# Editing a minibinder against a GerMN domain-containing protein

The target was a bacterial GerMN domain-containing protein.

Target sequence: MRRTLVPFALIVLAGCGDPTDAPEETLLTLEQVEPLRIAAADGSARLLPSIRVYESEPVSTVESALTGLEEALETRSPSRIDAAVRDTRDALFVTDPGDPASAPDRAALHLVLDAIERVLANSTPTG

Starting minibinder sequence: NPKPVSPAMLAMRELMVEMSQENVDEAYSDTPAGRAYSDQERIDARDYLAETKQKLAEAREANA

Co-folded model of the target and the binder:
């Protein structure tokens, strides 16, 4: 049995209003994100079968990161995409067994991640 | 007739060729990074470059 309190809050604040000051960012257009999604999907489809042959735990870690990248791309948020790219690089690093069987597919995915970051840099000028 | 490829998709295909070419150049370079490649990794880098070039060629043909 779970108990949930639903408090009624009366806000009596002097001064400024609600701080909805999360940094505004310009989302990528659907046209801009489409090539990134295709590249990420191609890299995923190449890599996941290559690593499933001998380990279930590294596959789960990499698959989770790639799912997060797909979700980030769906938001079209450059900052969330960049964070997901870093998470995917981290997953590739911590799961890399040094095995030559998956090495070309891991390298291909790293190149895809590098390309996504270069597109983000070109699409979101740094003032 | 294939569907035309958007400018953003074409630019991505061009970028992938550029970056895969850089990897081949590194793989054959006389640098610590290049010497760390095995012969098979060098072959794999060339194979991937050929693949990215093929995808770019297909995208350009779709826009012809």
């Amino acid at each position: 049995m779970r108990r949930t309190l639903v408090p009624f809050a009366l806000i009596v604040l002097a001064g400024c209003g609600d701080p909805t000051d999360a940094p505004e960012e310009t989302l990528l257009t659907l046209e801009q994100v489409e090539p990134l999604r295709i590249a990420a999907a191609d890299g995923s489809a190449r890599l996941l079968p290559s690593i499933r042959v001998y380990e279930s735990e590294p596959v789960s870690t990499v698959e989770s990161a790639l799912t997060g990248l797909e979700e980030a791309l769906e938001t079209r948020s450059p900052s969330r995409i960049d964070a997901a790219v870093r998470d995917t690089r981290d997953a590739l690093f911590v799961t890399d067994p040094g095995d030559p069987a998956s090495a070309p597919d891991r390298a291909a995915l790293h190149l895809v991640l590098d390309a996504i970051e270069r597109v983000l840099a070109n699409s979101t000028p740094t003032g | 007739n294939p569907k035309p490829v958007s400018p953003a998709m074409l630019a991505m295909r061009e970028l992938m060729v550029e970056m895969s070419q850089e990897n081949v150049d590194e793989a054959y370079s006389d640098t610590p990074a290049g010497r760390a490649y095995s012969d098979q990794e060098r072959i794999d880098a060339r194979d991937y470059l050929a693949e990215t070039k093929q995808k770019l060629a297909e995208a350009r043909e779709a826009n012809a």

All the structures and binding effects described here were predicted by computation, and none was measured.

## 1. A8K+K55L

Here A8K+K55L lowered predicted binding sharply. In the starting design, the binder's A8 in helix 1 rested against target E31, and its K55 in helix 3 formed a salt bridge with target D42. The mutant could not be placed on the target with confidence, so there were no new contacts to examine. Leucine cannot make that salt bridge, and lysine needs far more room than alanine, but either edit could have been responsible. The starting sequence remained the working design.

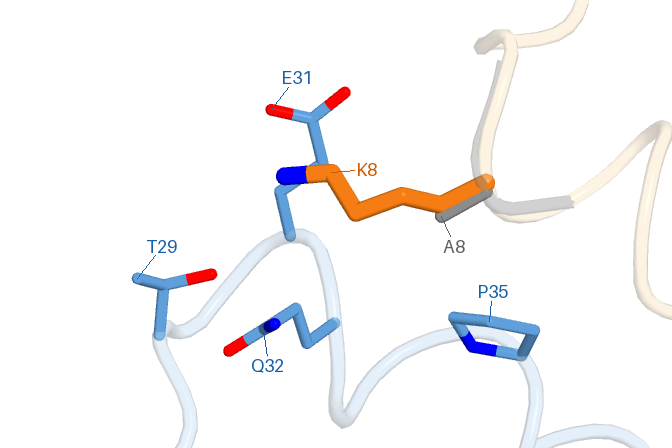
A8K laid onto the earlier design's pose near target E31, Q32 and P35, with the old side chain in gray, the new one in orange and the target's residues in blue. Here and below, any dashes link polar atoms that lie close in one sampled model; some don't hold up in repeat predictions, and the text doesn't count them.

## 2. P7R+A8M

As for P7R+A8M, the binder ended up binding better in the prediction. Early in helix 1, P7 had only grazed target E31, and the arginine replacing it found no lasting partner. The longer M8 kept the contact with target E31 and also reached Q32, while the binder's S6 lost touch with E31. The extra reach may have helped, as may removing a proline, but the effects could not be separated. Both edits entered the working design.

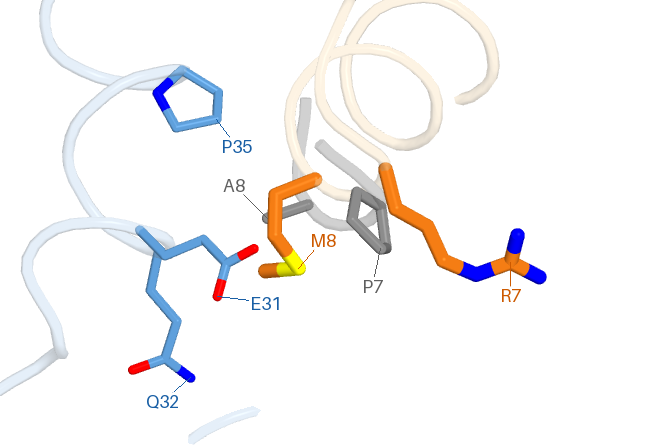
P7R+A8M beside target E31, Q32 and P35.

## 3. M12Q+D44F

With M12Q+D44F in place, modelled binding was stronger than for the working design. The binder also shifted on the target. In helix 1, M12 had lain against target P35, L36 and A115, whereas Q12 lay against P35, I38 and A39. In helix 3, D44 had touched target P104, and F44 extended that contact to A107 and A108, a nonpolar patch that should suit a ring better than a carboxylate.

In the new pose, the binder's R7 formed a salt bridge with target E31, and its M8 gave up target Q32 for E34 and P35. Binder M9 left target P35, and binder L15 left target R118. With so much moving, I could not credit either edit alone. Both were carried forward.

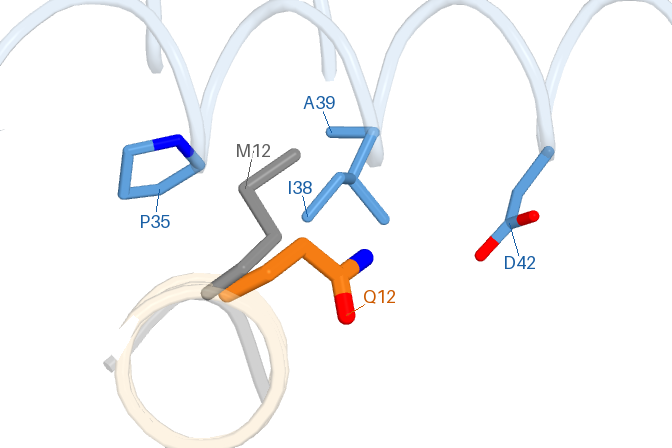
M12Q with target P35, I38, A39 and D42, the old binder laid onto the new pose.

## 4. Q12L

With Q12L, predicted binding weakened greatly. Leucine kept target P35 but exchanged I38 and A39 for L36, much as methionine had sat. The surrounding contacts reverted too: binder M8 returned to target Q32, M9 to P35 and L15 to R118, and the salt bridge from binder R7 to target E31 broke. This suggested that position 12 helped set the register of helix 1, with a hydrophobic side chain drawing it toward target L36 and a less favorable fit. Q12 stayed.

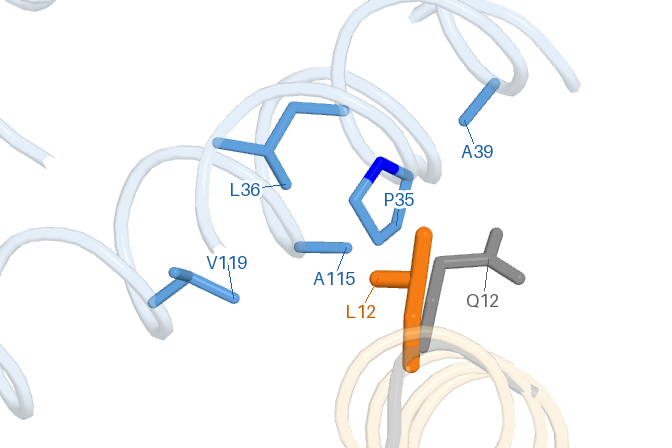
Q12L among target P35, L36, A39, A115 and V119, the old binder laid onto the new pose.

## 5. R13T

Here R13T cut computed binding severely. In the working design, R13 reached out from helix 1 to form a salt bridge with target D42, and threonine made no persistent contact with the target. It is short and uncharged, so the lost ion pair was the simplest explanation. R13 was retained.

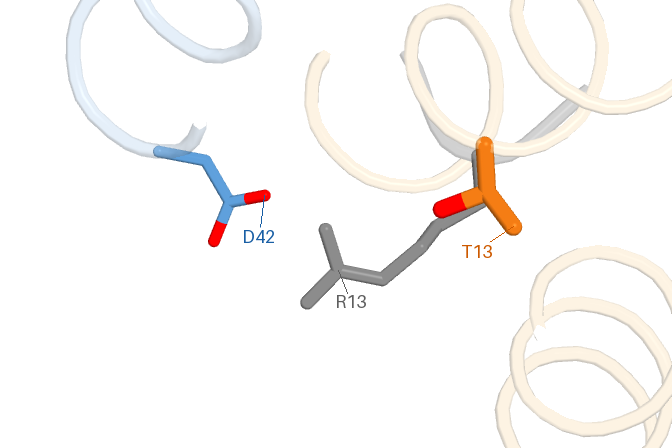
R13T opposite target D42.

## 6. R7A+F44K

As for R7A+F44K, the binder was predicted to bind far worse. Binder R7 had paired with target E31, and F44 had covered target P104, A107 and A108. No reliable arrangement emerged for the mutant. Alanine removed the charge needed for the salt bridge, and lysine put a charge where a nonpolar patch had been, so either could have contributed. Neither edit was kept.

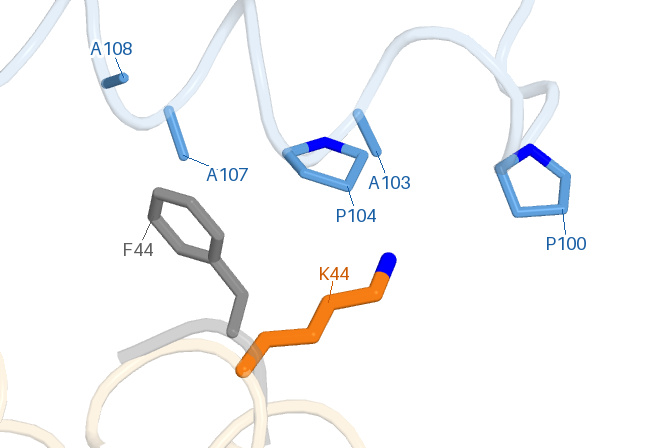
F44K laid onto the earlier design's pose near target P104, A107 and A108.

## 7. M8A

With M8A in place, predicted binding was stronger than for the working design. Methionine had spread across target E31, E34 and P35, while the restored alanine touched only E34. The salt bridge between binder R7 and target E31 disappeared as well. Contacts did not explain this gain, though a small side chain may have let helix 1 settle more comfortably. The working design now carried P7R+M12Q+D44F.

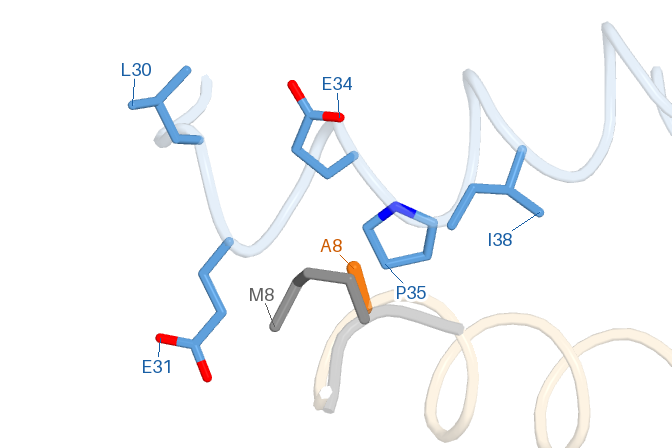
M8A near target E31, E34, P35 and I38.

## 8. Q12Y+F44M

With Q12Y+F44M, modelled binding weakened a great deal. Y12 kept target P35 and A39, lost I38, and picked up L36 and A115. F44 had by now been touching target L111 as well as P104, A107 and A108, but M44 reached only A103 and P104.

The pose shifted. Binder A8 moved from target E34 to E31, binder M9 and L15 regained target P35 and R118 respectively, and binder A11 and N23 lost target P35 and L111. The resemblance to Q12L made me suspect the tyrosine, although F44M could not be excluded. The working design was unchanged.

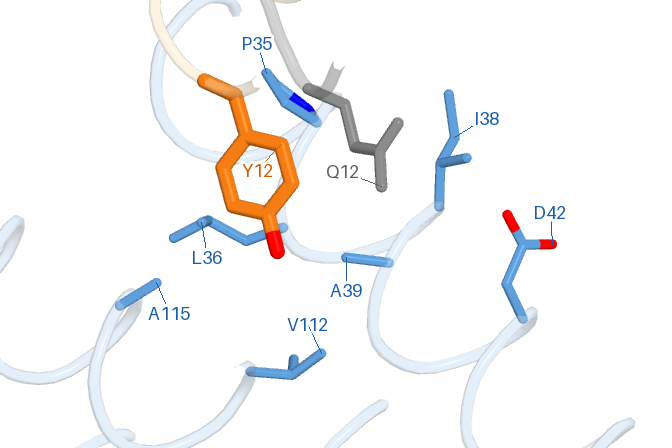
Q12Y surrounded by target P35, L36, I38, A39 and A115.

## 9. L15V+E22Q

Here L15V+E22Q brought a steep drop in predicted binding. Along helix 1, L15 had leaned on target A115, and E22 had formed a salt bridge with target R118. The mutant's position on the target was too uncertain to interpret. Valine is shorter than leucine and less suited to a helix, and glutamine lacks glutamate's charge, so both were plausible causes. Both edits were dropped.

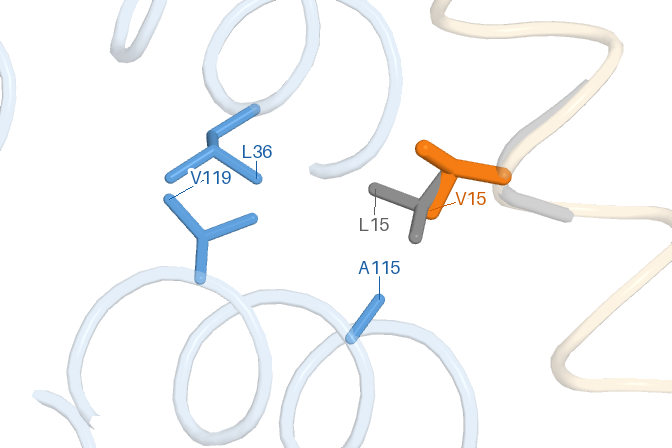
L15V laid onto the earlier design's pose near target L36, A115 and V119.

## 10. R7P+M9R

As for R7P+M9R, the binder ended up with about the same predicted binding as before. Neither arginine nor proline at position 7 held a stable contact with the target. At position 9, arginine preserved methionine's contact with target I38, presumably through its aliphatic stem, and added a salt bridge to target D42. That brought no net advantage, and the working design stood.

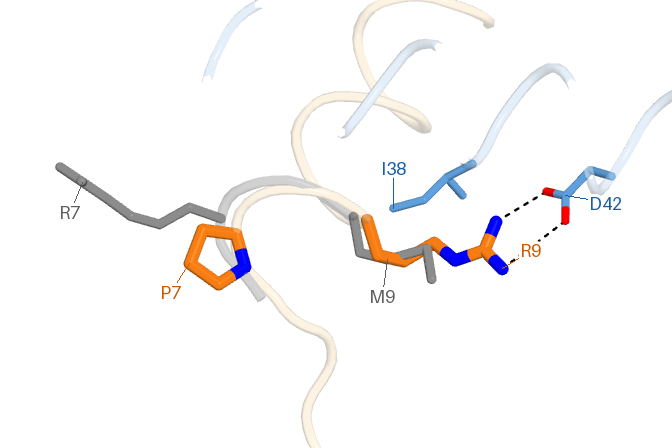
R7P+M9R, shown with target I38 and D42.

## 11. M16V

With M16V in place, computed binding was much weaker than for the working design. M16, in the middle of helix 1, had nestled against target L111 and V112, and the valine mutant had no trustworthy docked arrangement. Both side chains are hydrophobic, so I inferred that shape mattered. Valine probably could not reach as far, and its branch close to the backbone may have strained the helix. M16 was kept.

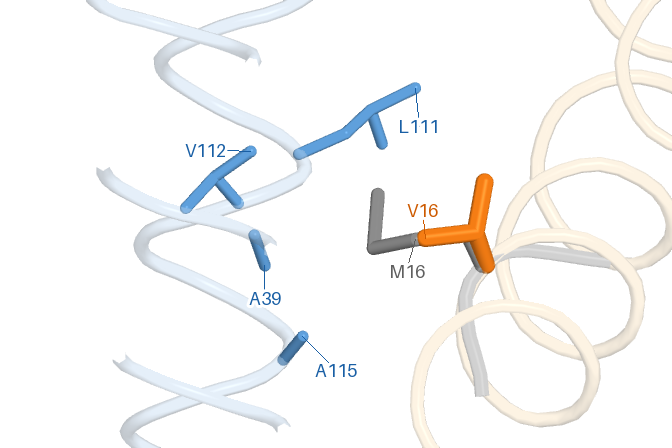
M16V laid onto the earlier design's pose near target A39, L111, V112 and A115.

## 12. M9R

With M9R alone, predicted binding held steady. Arginine again kept the contact with target I38 and paired with D42. Because binder R13 already engaged that carboxylate, another positive partner may have had little to add. Read alongside mutant 10, this also suggested that R7P had been close to neutral. The working design kept M9.

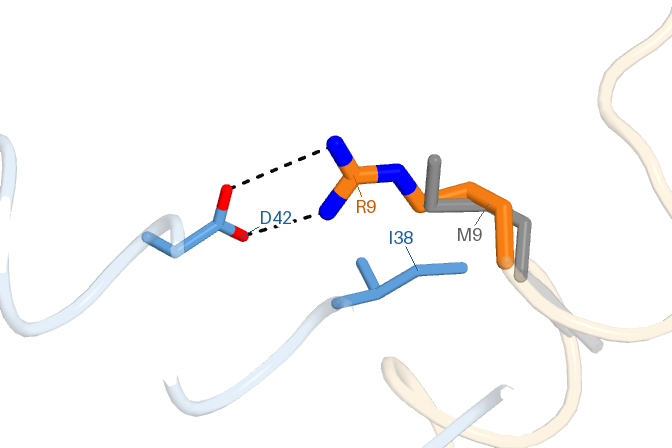
M9R next to target I38 and D42.

## 13. F44V

Here F44V left modelled binding essentially unchanged. Valine held on to target P104 but lost A107, A108 and L111, so the ring's broad coverage appeared dispensable. This made position 12 the likelier culprit in mutant 8, though methionine at 44 was never tested alone. F44 remained in the working design.

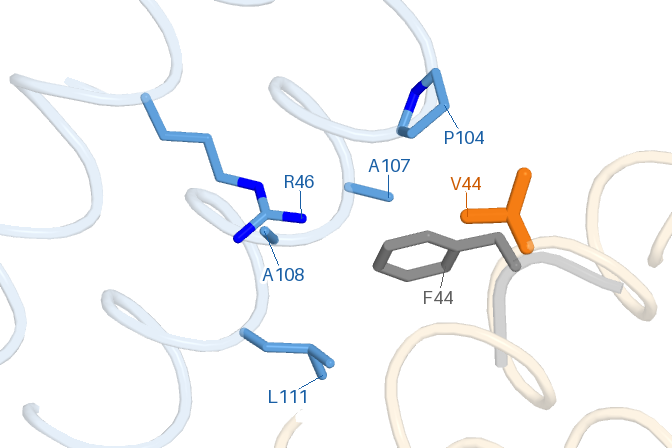
F44V facing target P104, A107, A108 and L111.

## 14. A8R+M19F

As for A8R+M19F, the binder ended up far worse in predicted binding. Binder A8 had sat against target E34, and M19, further along helix 1, against target D114, A115 and R118. The mutant could not be docked convincingly. Arginine might have crowded a position where alanine had outperformed methionine, or the rigid ring might have fitted poorly where the flexible M19 lay. Neither edit was adopted.

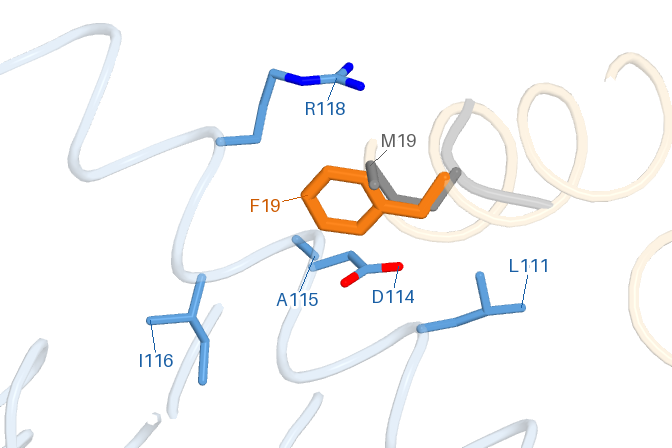
M19F laid onto the earlier design's pose near target L111, D114, A115 and R118.

## 15. A11I+E18D

With A11I+E18D in place, expected binding was about the same as for the working design. In helix 1, I11 touched target P35 just as alanine had. E18 had formed a salt bridge with target R118, but the shorter aspartate made no lasting contact. That bridge may have been expendable with binder E22 also serving R118, or the isoleucine may have offset its loss. The edits were not carried forward.

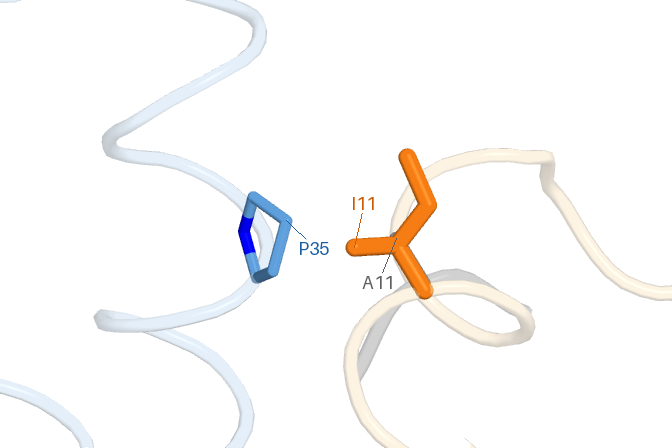
A11I beside target P35.

## 16. R13N

With R13N, predicted binding weakened drastically. Like threonine, asparagine lost the salt bridge to target D42 and established nothing in its place. Polarity alone did not seem sufficient, and the position probably needed arginine's charge, its reach, or both. R13 stayed.

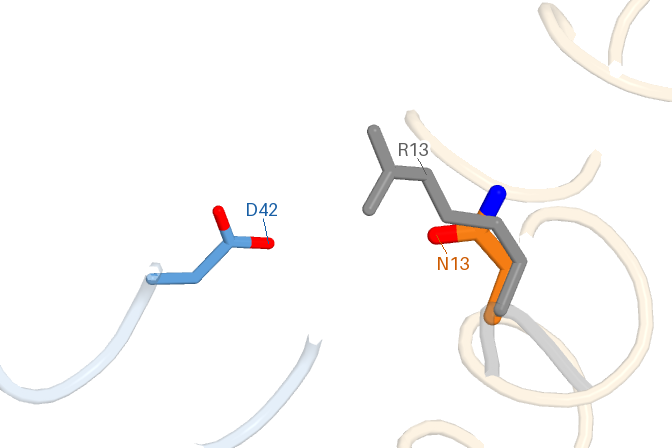
R13N across from target D42.

## The final design and what the target favored

The best design was mutant 7, which differed from the start by P7R+M12Q+D44F. Its predicted binding was far better than that of the starting design, and its interface was modelled with confidence.

Final sequence: NPKPVSRAMLAQRELMVEMSQENVDEAYSDTPAGRAYSDQERIFARDYLAETKQKLAEAREANA

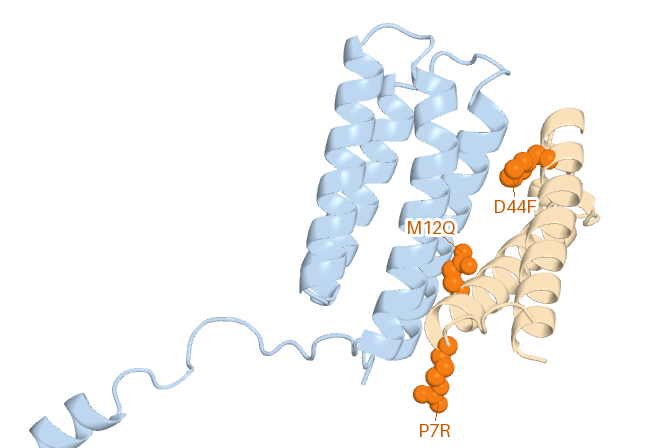
The whole final complex, with the target in pale blue, the binder in pale orange and the side chains that differ from the start as orange spheres.

The predictions favored a binder whose helix 1 lay across the target's helical surface, from E34 to D42 and from L111 to R118. The clearest preferences were for glutamine at binder position 12 against target P35, I38 and A39, arginine at 13 paired with target D42, and a long, flexible methionine at 16 against target L111 and V112. At position 8, beside target E34, a small alanine was preferred to methionine.

Binder L15 and M19 covered the area around target A115, and E22 paired with target R118. These looked worth preserving, although each was changed only together with another edit. In helix 3, binder Y48 lay against target R46, A108 and L111, and E51 paired with R46, but neither was tested. Position 44 accepted a large or small nonpolar side chain, phenylalanine or valine, over target P104, and positions 7 and 9 also tolerated change.

The predictions argued against leucine at binder position 12, short neutral residues at 13 and valine at 16. Less directly, they discouraged tyrosine at 12, long basic residues at 8 and lysine at 44. Extra contacts did not reliably improve predicted binding, which seemed to depend more on keeping helix 1 in its favored register.